Scientist: How does a small binder grip a surface where greasy side chains lie among acids, lysines and histidines? It has to cover the nonpolar parts without stranding the polar ones.

Our target is an IS110 family transposase from Erysipelotrichales, possibly just one domain of it: MMEGPIISIDVSNGNSHYILFEKNNKKVGGVHKINHDVEGFAHLKTDIKMLSDKVGEEVCVVYEATGVYTRPLQRFLEKNDIKKYIISPLESARKRKEGIHSKKTDKLDPIAISKVYYDRQ

The starting minibinder is: NKELKKSFEKLLKKLEKLEKKGPSSDDVWEAAFKMNSIFFKVFGEKDPEKLSKYADFLLDILSSYKKNGKKDPKKAIRDLRRLLERARKEQ

Backbone model:
């Protein structure tokens, strides 16, 4: 049962948008946008630490497997030993069938990504 | 730029109000996340060393607040306000 804090990340080519969650249905602030560069990842790293310090638990970074676009983020997370969960194509497809929240383009936004994570048993 | 100056001014006014009225713990964290965003916008590409410096100062304030059992949000808000004023002067 996944109840801890996460950062849900919508990964695009060269940039990402993310939202911080303390727990299921409890966002912190709004949407953040970063480029996949040193400054953007430093910003993300600071948000991770602040969220962890606020909640008192390790943060998990959650994102959808979108092929080559995720490699800069993946490298950053691995280099810094940051906990991550990568949503599988099966999990993504199941979420899309539950509603009409996303278009036929099939990319989940950060809120939908968080629901996939937290709806895991 | 104009949007950035507005963000600075808005947050500074909010911190001044919170310092006078007695902030909650949630106010401390909300302010900290907003400050991290502002520091990224101000120093990001322009001055990575200052970005790192101000991120570290921010984390030090929060570490002190956490270490003190989160029992003094007024001091934390005052420290955050002073840090934000310093950042404004150094941009």
């Amino acid at each position: 049962m996944m109840e801890g804090p996460i950062i849900s990340i919508d990964v695009s080519n060269g940039n990402s948008h993310y939202i911080l969650f303390e727990k299921n249905n409890k966002k912190v602030g709004g949407v953040h946008k970063i480029n996949h560069d040193v400054e953007g990842f430093a910003h993300l790293k600071t948000d991770i630490k602040m969220l962890s310090d606020k909640v008192g638990e390790e943060v998990c970074v959650v994102y959808e497997a979108t092929g080559v676009y995720t490699r800069p983020l993946q490298r950053f997370l691995e280099k810094n030993d940051i906990k991550k969960y990568i949503i599988s194509p099966l999990e993504s497809a199941r979420k899309r069938k539950e509603g009409i929240h996303s278009k036929k383009t099939d990319k989940l936004d950060p809120i939908a990504i968080s629901k996939v994570y937290y709806d895991r048993q | 730029n104009k949007e950035l100056k507005k963000s600075f001014e808005k947050l500074l006014k909010k911190l001044e109000k919170l310092e006078k009225k007695g902030p909650s713990s949630d106010d401390v964290w909300e302010a900290a996340f907003k400050m991290n965003s502002i520091f990224f916008k101000v120093f990001g590409e322009k001055d990575p060393e200052k970005l790192s410096k101000y991120a570290d100062f921010l984390l030090d304030i929060l570490s002190s607040y956490k270490k003190n059992g989160k029992k003094d949000p007024k001091k934390a808000i005052r420290d955050l306000r002073r840090l934000l004023e310093r950042a404004r002067k150094e941009q």

Colleague: Its second and third helices lie against a target helix and the neighbouring strands. Every structure and change in binding here is computed, not measured. Each mutant is compared with the parent, the best design so far.

Scientist: Take N36G+A55G. Binder N36 hydrogen-bonds to target H43 and D47 and rests against T46 and M50, while A55 grazes target T46.

Colleague: The modelled interaction gets much weaker, with no reliable pose. Glycine removes the hydrogen-bonding side chain and may loosen both helices, but the two edits can't be separated.

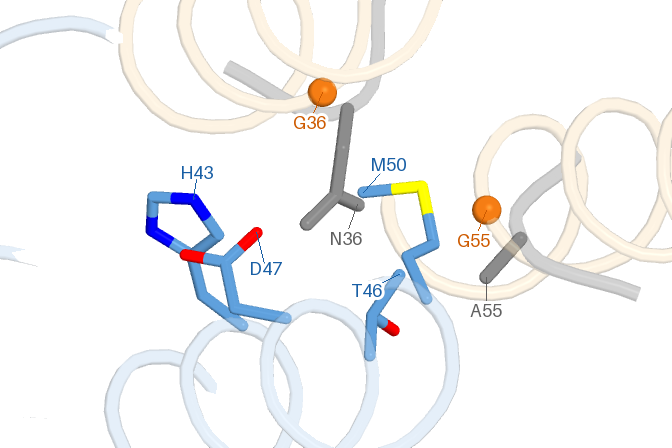
N36G+A55G near target H43, T46, D47 and M50, with old side chains gray, new ones orange and target residues blue. Dashes in these pictures mark polar contacts in a single prediction; the text follows the consensus of the predictions, so the two can differ.

Scientist: And N36D alone, changing that amide to an acid?

Colleague: The modelled interface deteriorates sharply, and no placement is convincing. Aspartate keeps the size but cannot donate a hydrogen bond, and probably repels target D47.

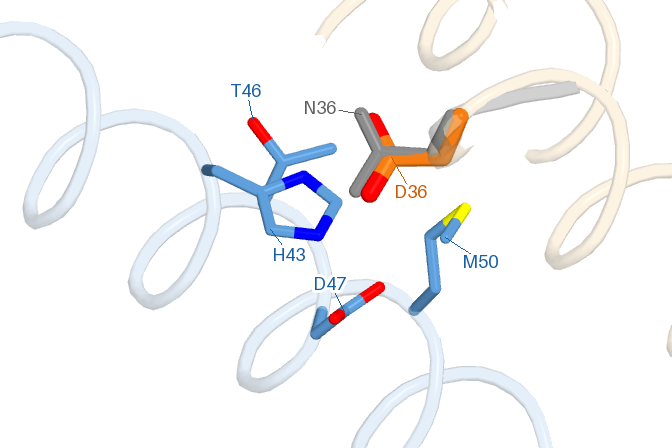
N36D laid onto the parent's pose, beside target H43 and D47.

Scientist: Binder L58 leans on target M50. What does L58E do?

Colleague: It leaves the modelled interaction far weaker, without a dependable pose. Burying a charge against methionine is likely costly.

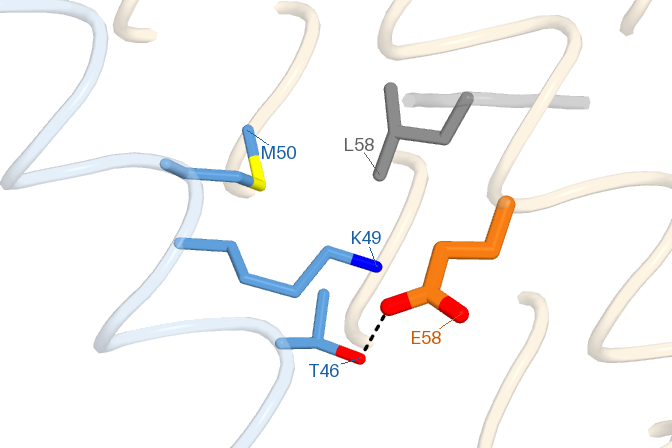
L58E with target T46, K49 and M50.

Scientist: Binder F33 sits among target L20, V28, M50 and L51. How about F33L?

Colleague: The modelled interface deteriorates, and the docking becomes uncertain. Leucine is still greasy, but may be too short to fill that hollow.

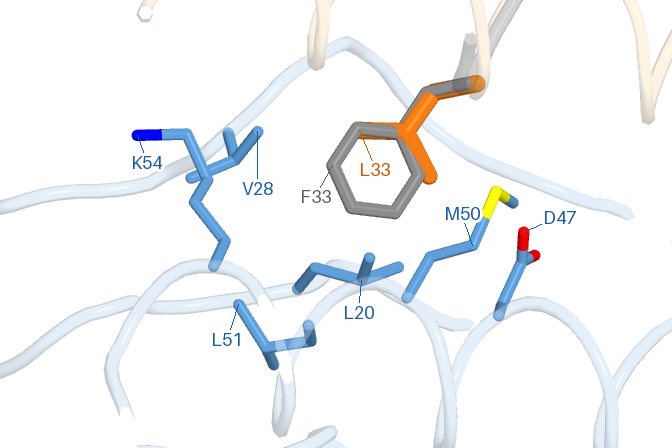
F33L with target L20, V28, M50 and L51.

Scientist: Next door, binder A32 only brushes target M50. A32D?

Colleague: Much weaker in the model, again with no trustworthy pose. Even a light contact may leave no room for a charged group and its water.

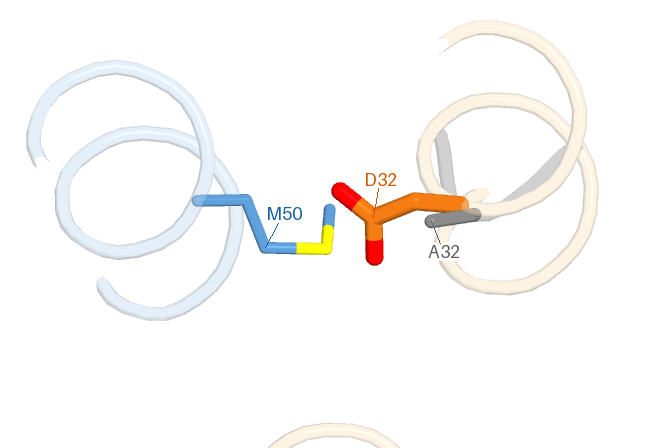
A32D laid onto the parent's pose, beside target M50.

Scientist: What about F33Y, adding a hydroxyl to the ring in that nonpolar hollow?

Colleague: The modelled interaction gets weaker. Tyrosine still meets target L20, V28 and M50 but loses L51. The hydroxyl presumably keeps the ring from seating as well.

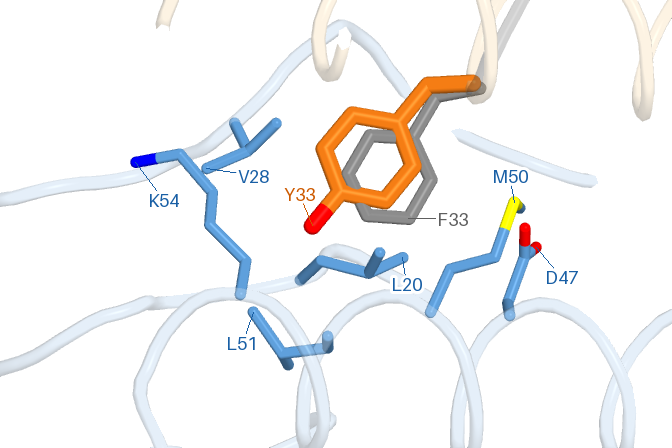
F33Y with target L20, V28, M50 and L51.

Scientist: Now F40H+L62A. Binder F40 covers target I34, E39, G40 and H43, and L62 touches target M50.

Colleague: The modelled interface deteriorates, and the binder adopts another pose. Its H40 hydrogen-bonds to target Y85 and E91, while A62 meets target P89 and L90. Losing two hydrophobic contacts may undermine the original site, though neither edit is isolated.

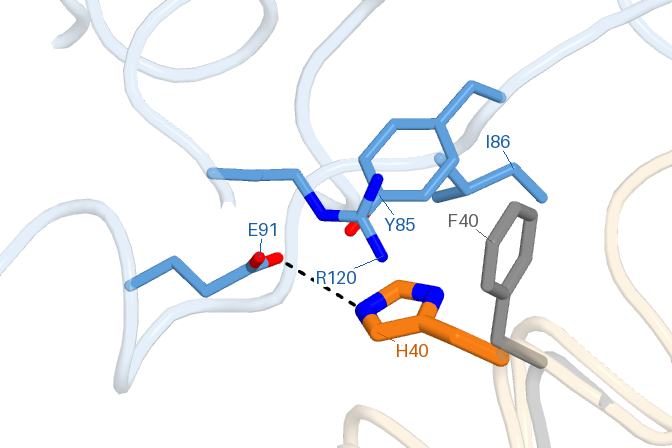
F40H with the old binder laid onto the new pose, near target Y85 and E91.

Scientist: Binder S37 just skims target H32 and H43. What happens with S37D?

Colleague: The modelled interaction gets stronger, so this becomes the parent. Aspartate touches the same histidines just as lightly, so contacts don't explain the gain. An electrostatic attraction is possible.

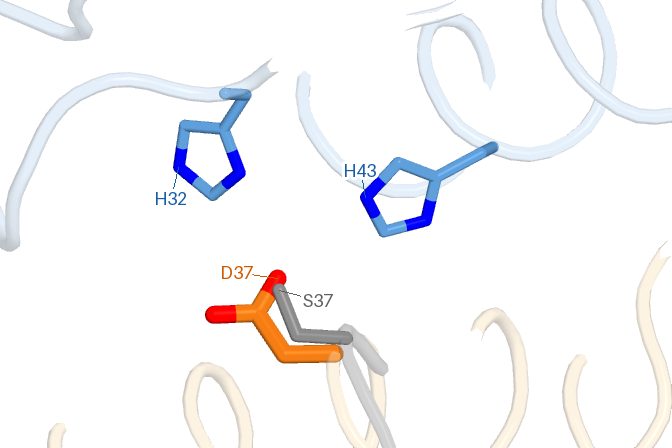
S37D with target H32 and H43.

Scientist: Then F40L, replacing the ring that spans target I34, E39, G40 and H43?

Colleague: The modelled interface is essentially unchanged, and the parent stays. Leucine keeps only target E39 and H43. Contacts gained by binder W29, F33 and N36 may compensate.

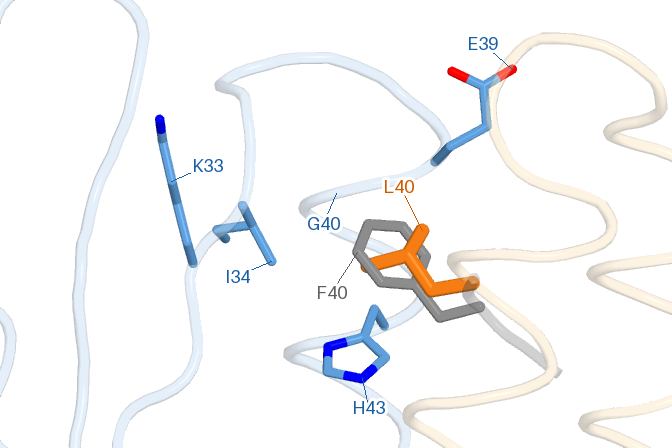
F40L with target I34, E39, G40 and H43.

Scientist: And F40Y on that same patch?

Colleague: The modelled interface improves, and we carry it forward. Tyrosine keeps the ring's contacts and adds a hydrogen bond to the backbone of target N35, so the hydroxyl probably helps by finding a partner. Binder N36 and K70 also gain bonds to the target backbone.

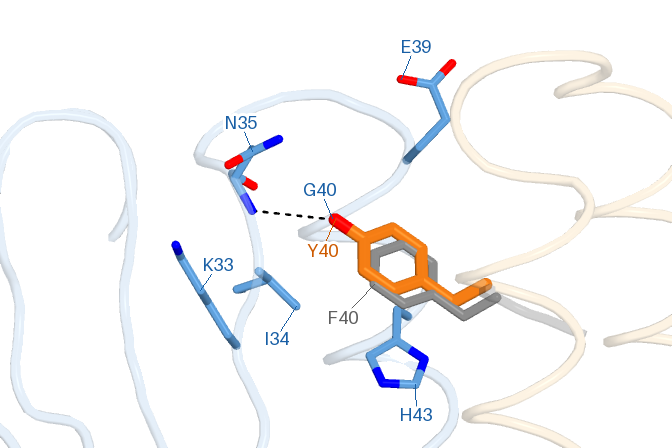
F40Y with target I34, N35, E39, G40 and H43.

Scientist: Binder W29 lies against target D53 and K54. What of W29F?

Colleague: The modelled interaction holds level, so we keep tryptophan. The smaller ring reaches both residues. Binder D26 gains a salt bridge to target K54 while binder K70 loses its bonds to the target backbone, perhaps an even trade.

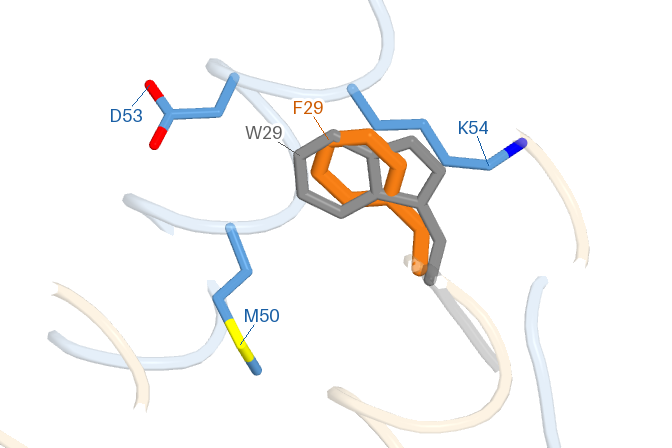
W29F with target M50, D53 and K54.

Scientist: Y40S swaps the ring covering that patch and reaching target N35 for a small alcohol. The result?

Colleague: A weaker modelled interaction. Serine touches only target H43, which binder N36 loses side-chain contact with. Binder D37 now bonds to both target histidines but also nears target D47. A hydroxyl apparently cannot stand in for bulk.

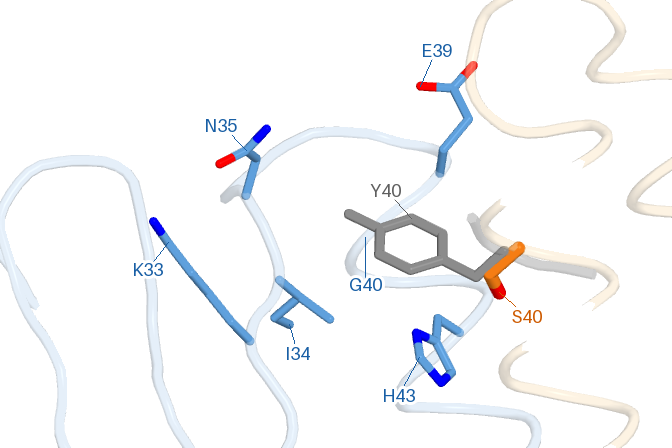
Y40S with target I34, N35, E39 and H43.

Scientist: Consider S52F+L62I. Binder S52 has no lasting target contact, and L62 rests on target M50.

Colleague: The modelled interface improves, and both edits join the parent. F52 lies against target V38, E39 and A42, while I62 only grazes target M50 and D53. The newly covered surface is a plausible reason, but credit belongs to the pair.

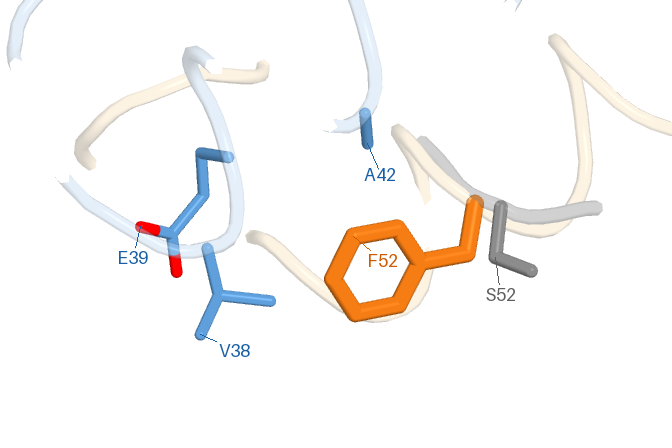
S52F with target V38, E39 and A42.

Scientist: What about F33M, a flexible chain for the ring among target L20, V28, M50 and L51?

Colleague: The modelled interaction gets far weaker, with no settled pose. Together with leucine and tyrosine, that suggests the hollow prefers a flat, wholly nonpolar ring.

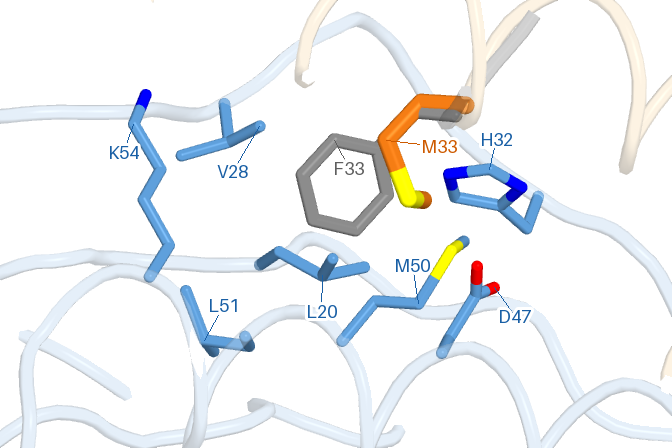
F33M laid onto the parent's pose, with target L20, V28, M50 and L51.

Scientist: Binder N36 still hydrogen-bonds to target H43 and D47. How does N36L fare?

Colleague: The modelled interface deteriorates. Leucine fits against target H43, T46, D47 and M50 but makes no hydrogen bonds. As with the aspartate, similar size seems insufficient without the neutral amide.

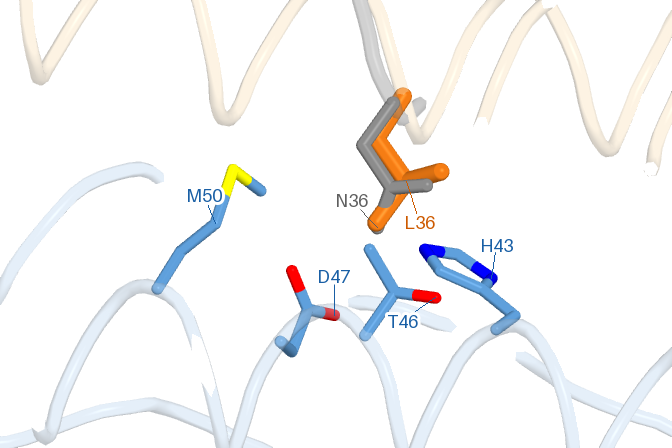
N36L with target H43, T46, D47 and M50.

Scientist: Binder G44 is in faint contact with target E39. And G44A?

Colleague: That makes the modelled interaction stronger, and it is the new parent. The methyl presses against target E39, and alanine may also steady the binder's helix.

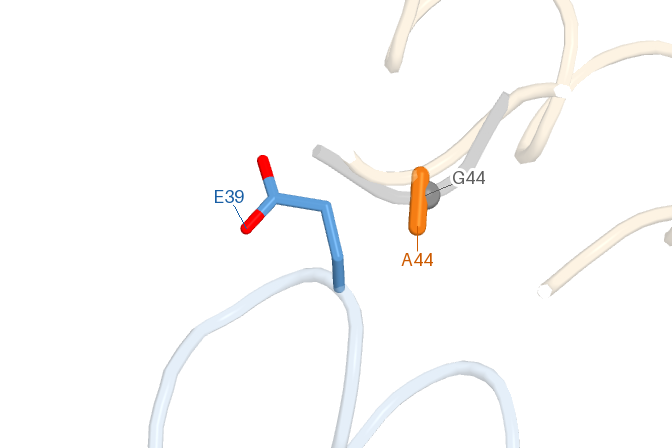
G44A with target E39.

Scientist: Now D37E+L59F. Binder D37 skims target H32 and H43, and L59 lies on target T46 and K49.

Colleague: The modelled interface deteriorates greatly. Glutamate skims the same histidines, while F59 keeps target K49 but loses T46. The ring may fit poorly, though either edit could be responsible.

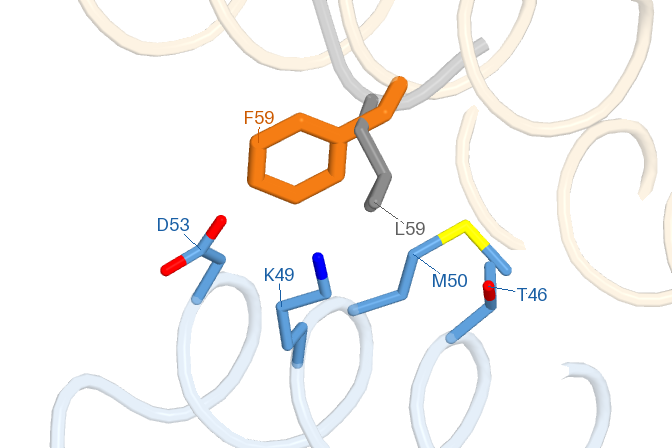
L59F with target T46, K49, M50 and D53.

Scientist: The binder's own L51 touches target E39. What does L51F do?

Colleague: The modelled interaction gets much weaker. The ring meets target H43 instead of E39, possibly crowding the space where binder N36 and Y40 work.

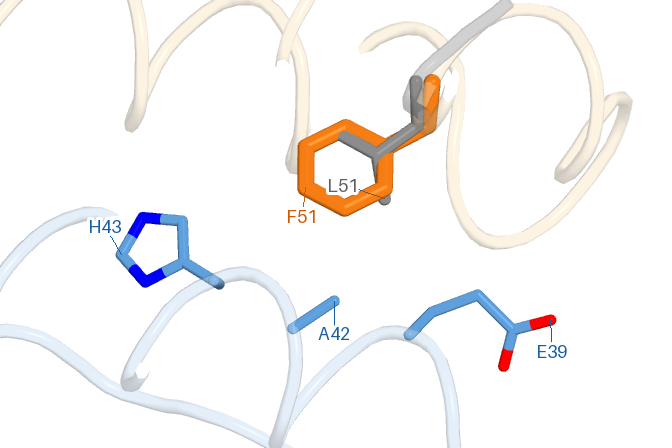
L51F with target E39, A42 and H43.

Scientist: Which design comes out best overall?

Colleague: The one carrying S37D+F40Y+G44A+S52F+L62I, with a confidently predicted interface and a modelled interaction far stronger than at the start.

Its sequence is: NKELKKSFEKLLKKLEKLEKKGPSSDDVWEAAFKMNDIFYKVFAEKDPEKLFKYADFLLDIISSYKKNGKKDPKKAIRDLRRLLERARKEQ

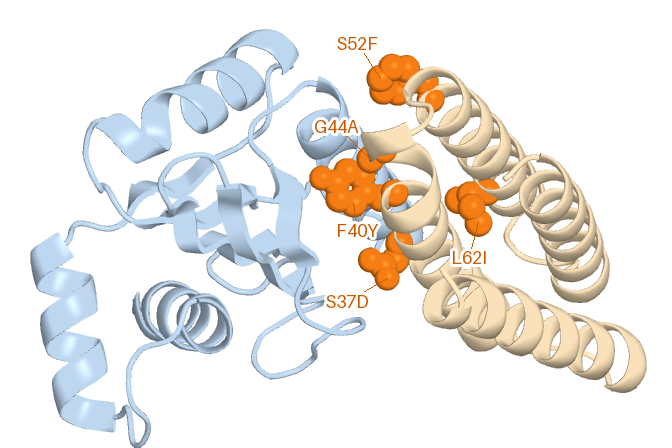
The final complex, target pale blue and binder pale orange, with side chains that differ from the start as orange spheres.

Scientist: So what does this target want from a binder?

Colleague: The predictions favor phenylalanine at binder position 33, filling the hollow of target L20, V28, M50 and L51, and asparagine at 36, bonding to target H43 and D47. At 40 they favor tyrosine, which covers the patch around target I34 and bonds to the backbone of N35.

Elsewhere on the binder, they favor aspartate at 37, alanine at 44, leucine at 51 and 58, and either tryptophan or phenylalanine at 29. Phenylalanine at 52 with isoleucine at 62 is supported only as a pair, and the case for keeping leucine at 59 also rests on a double edit.

They argue against acids at binder positions 32, 36 and 58, a small side chain at 40 and a ring at 51. A hydroxyl or a larger side chain appears to pay only where the target offers it a partner or room.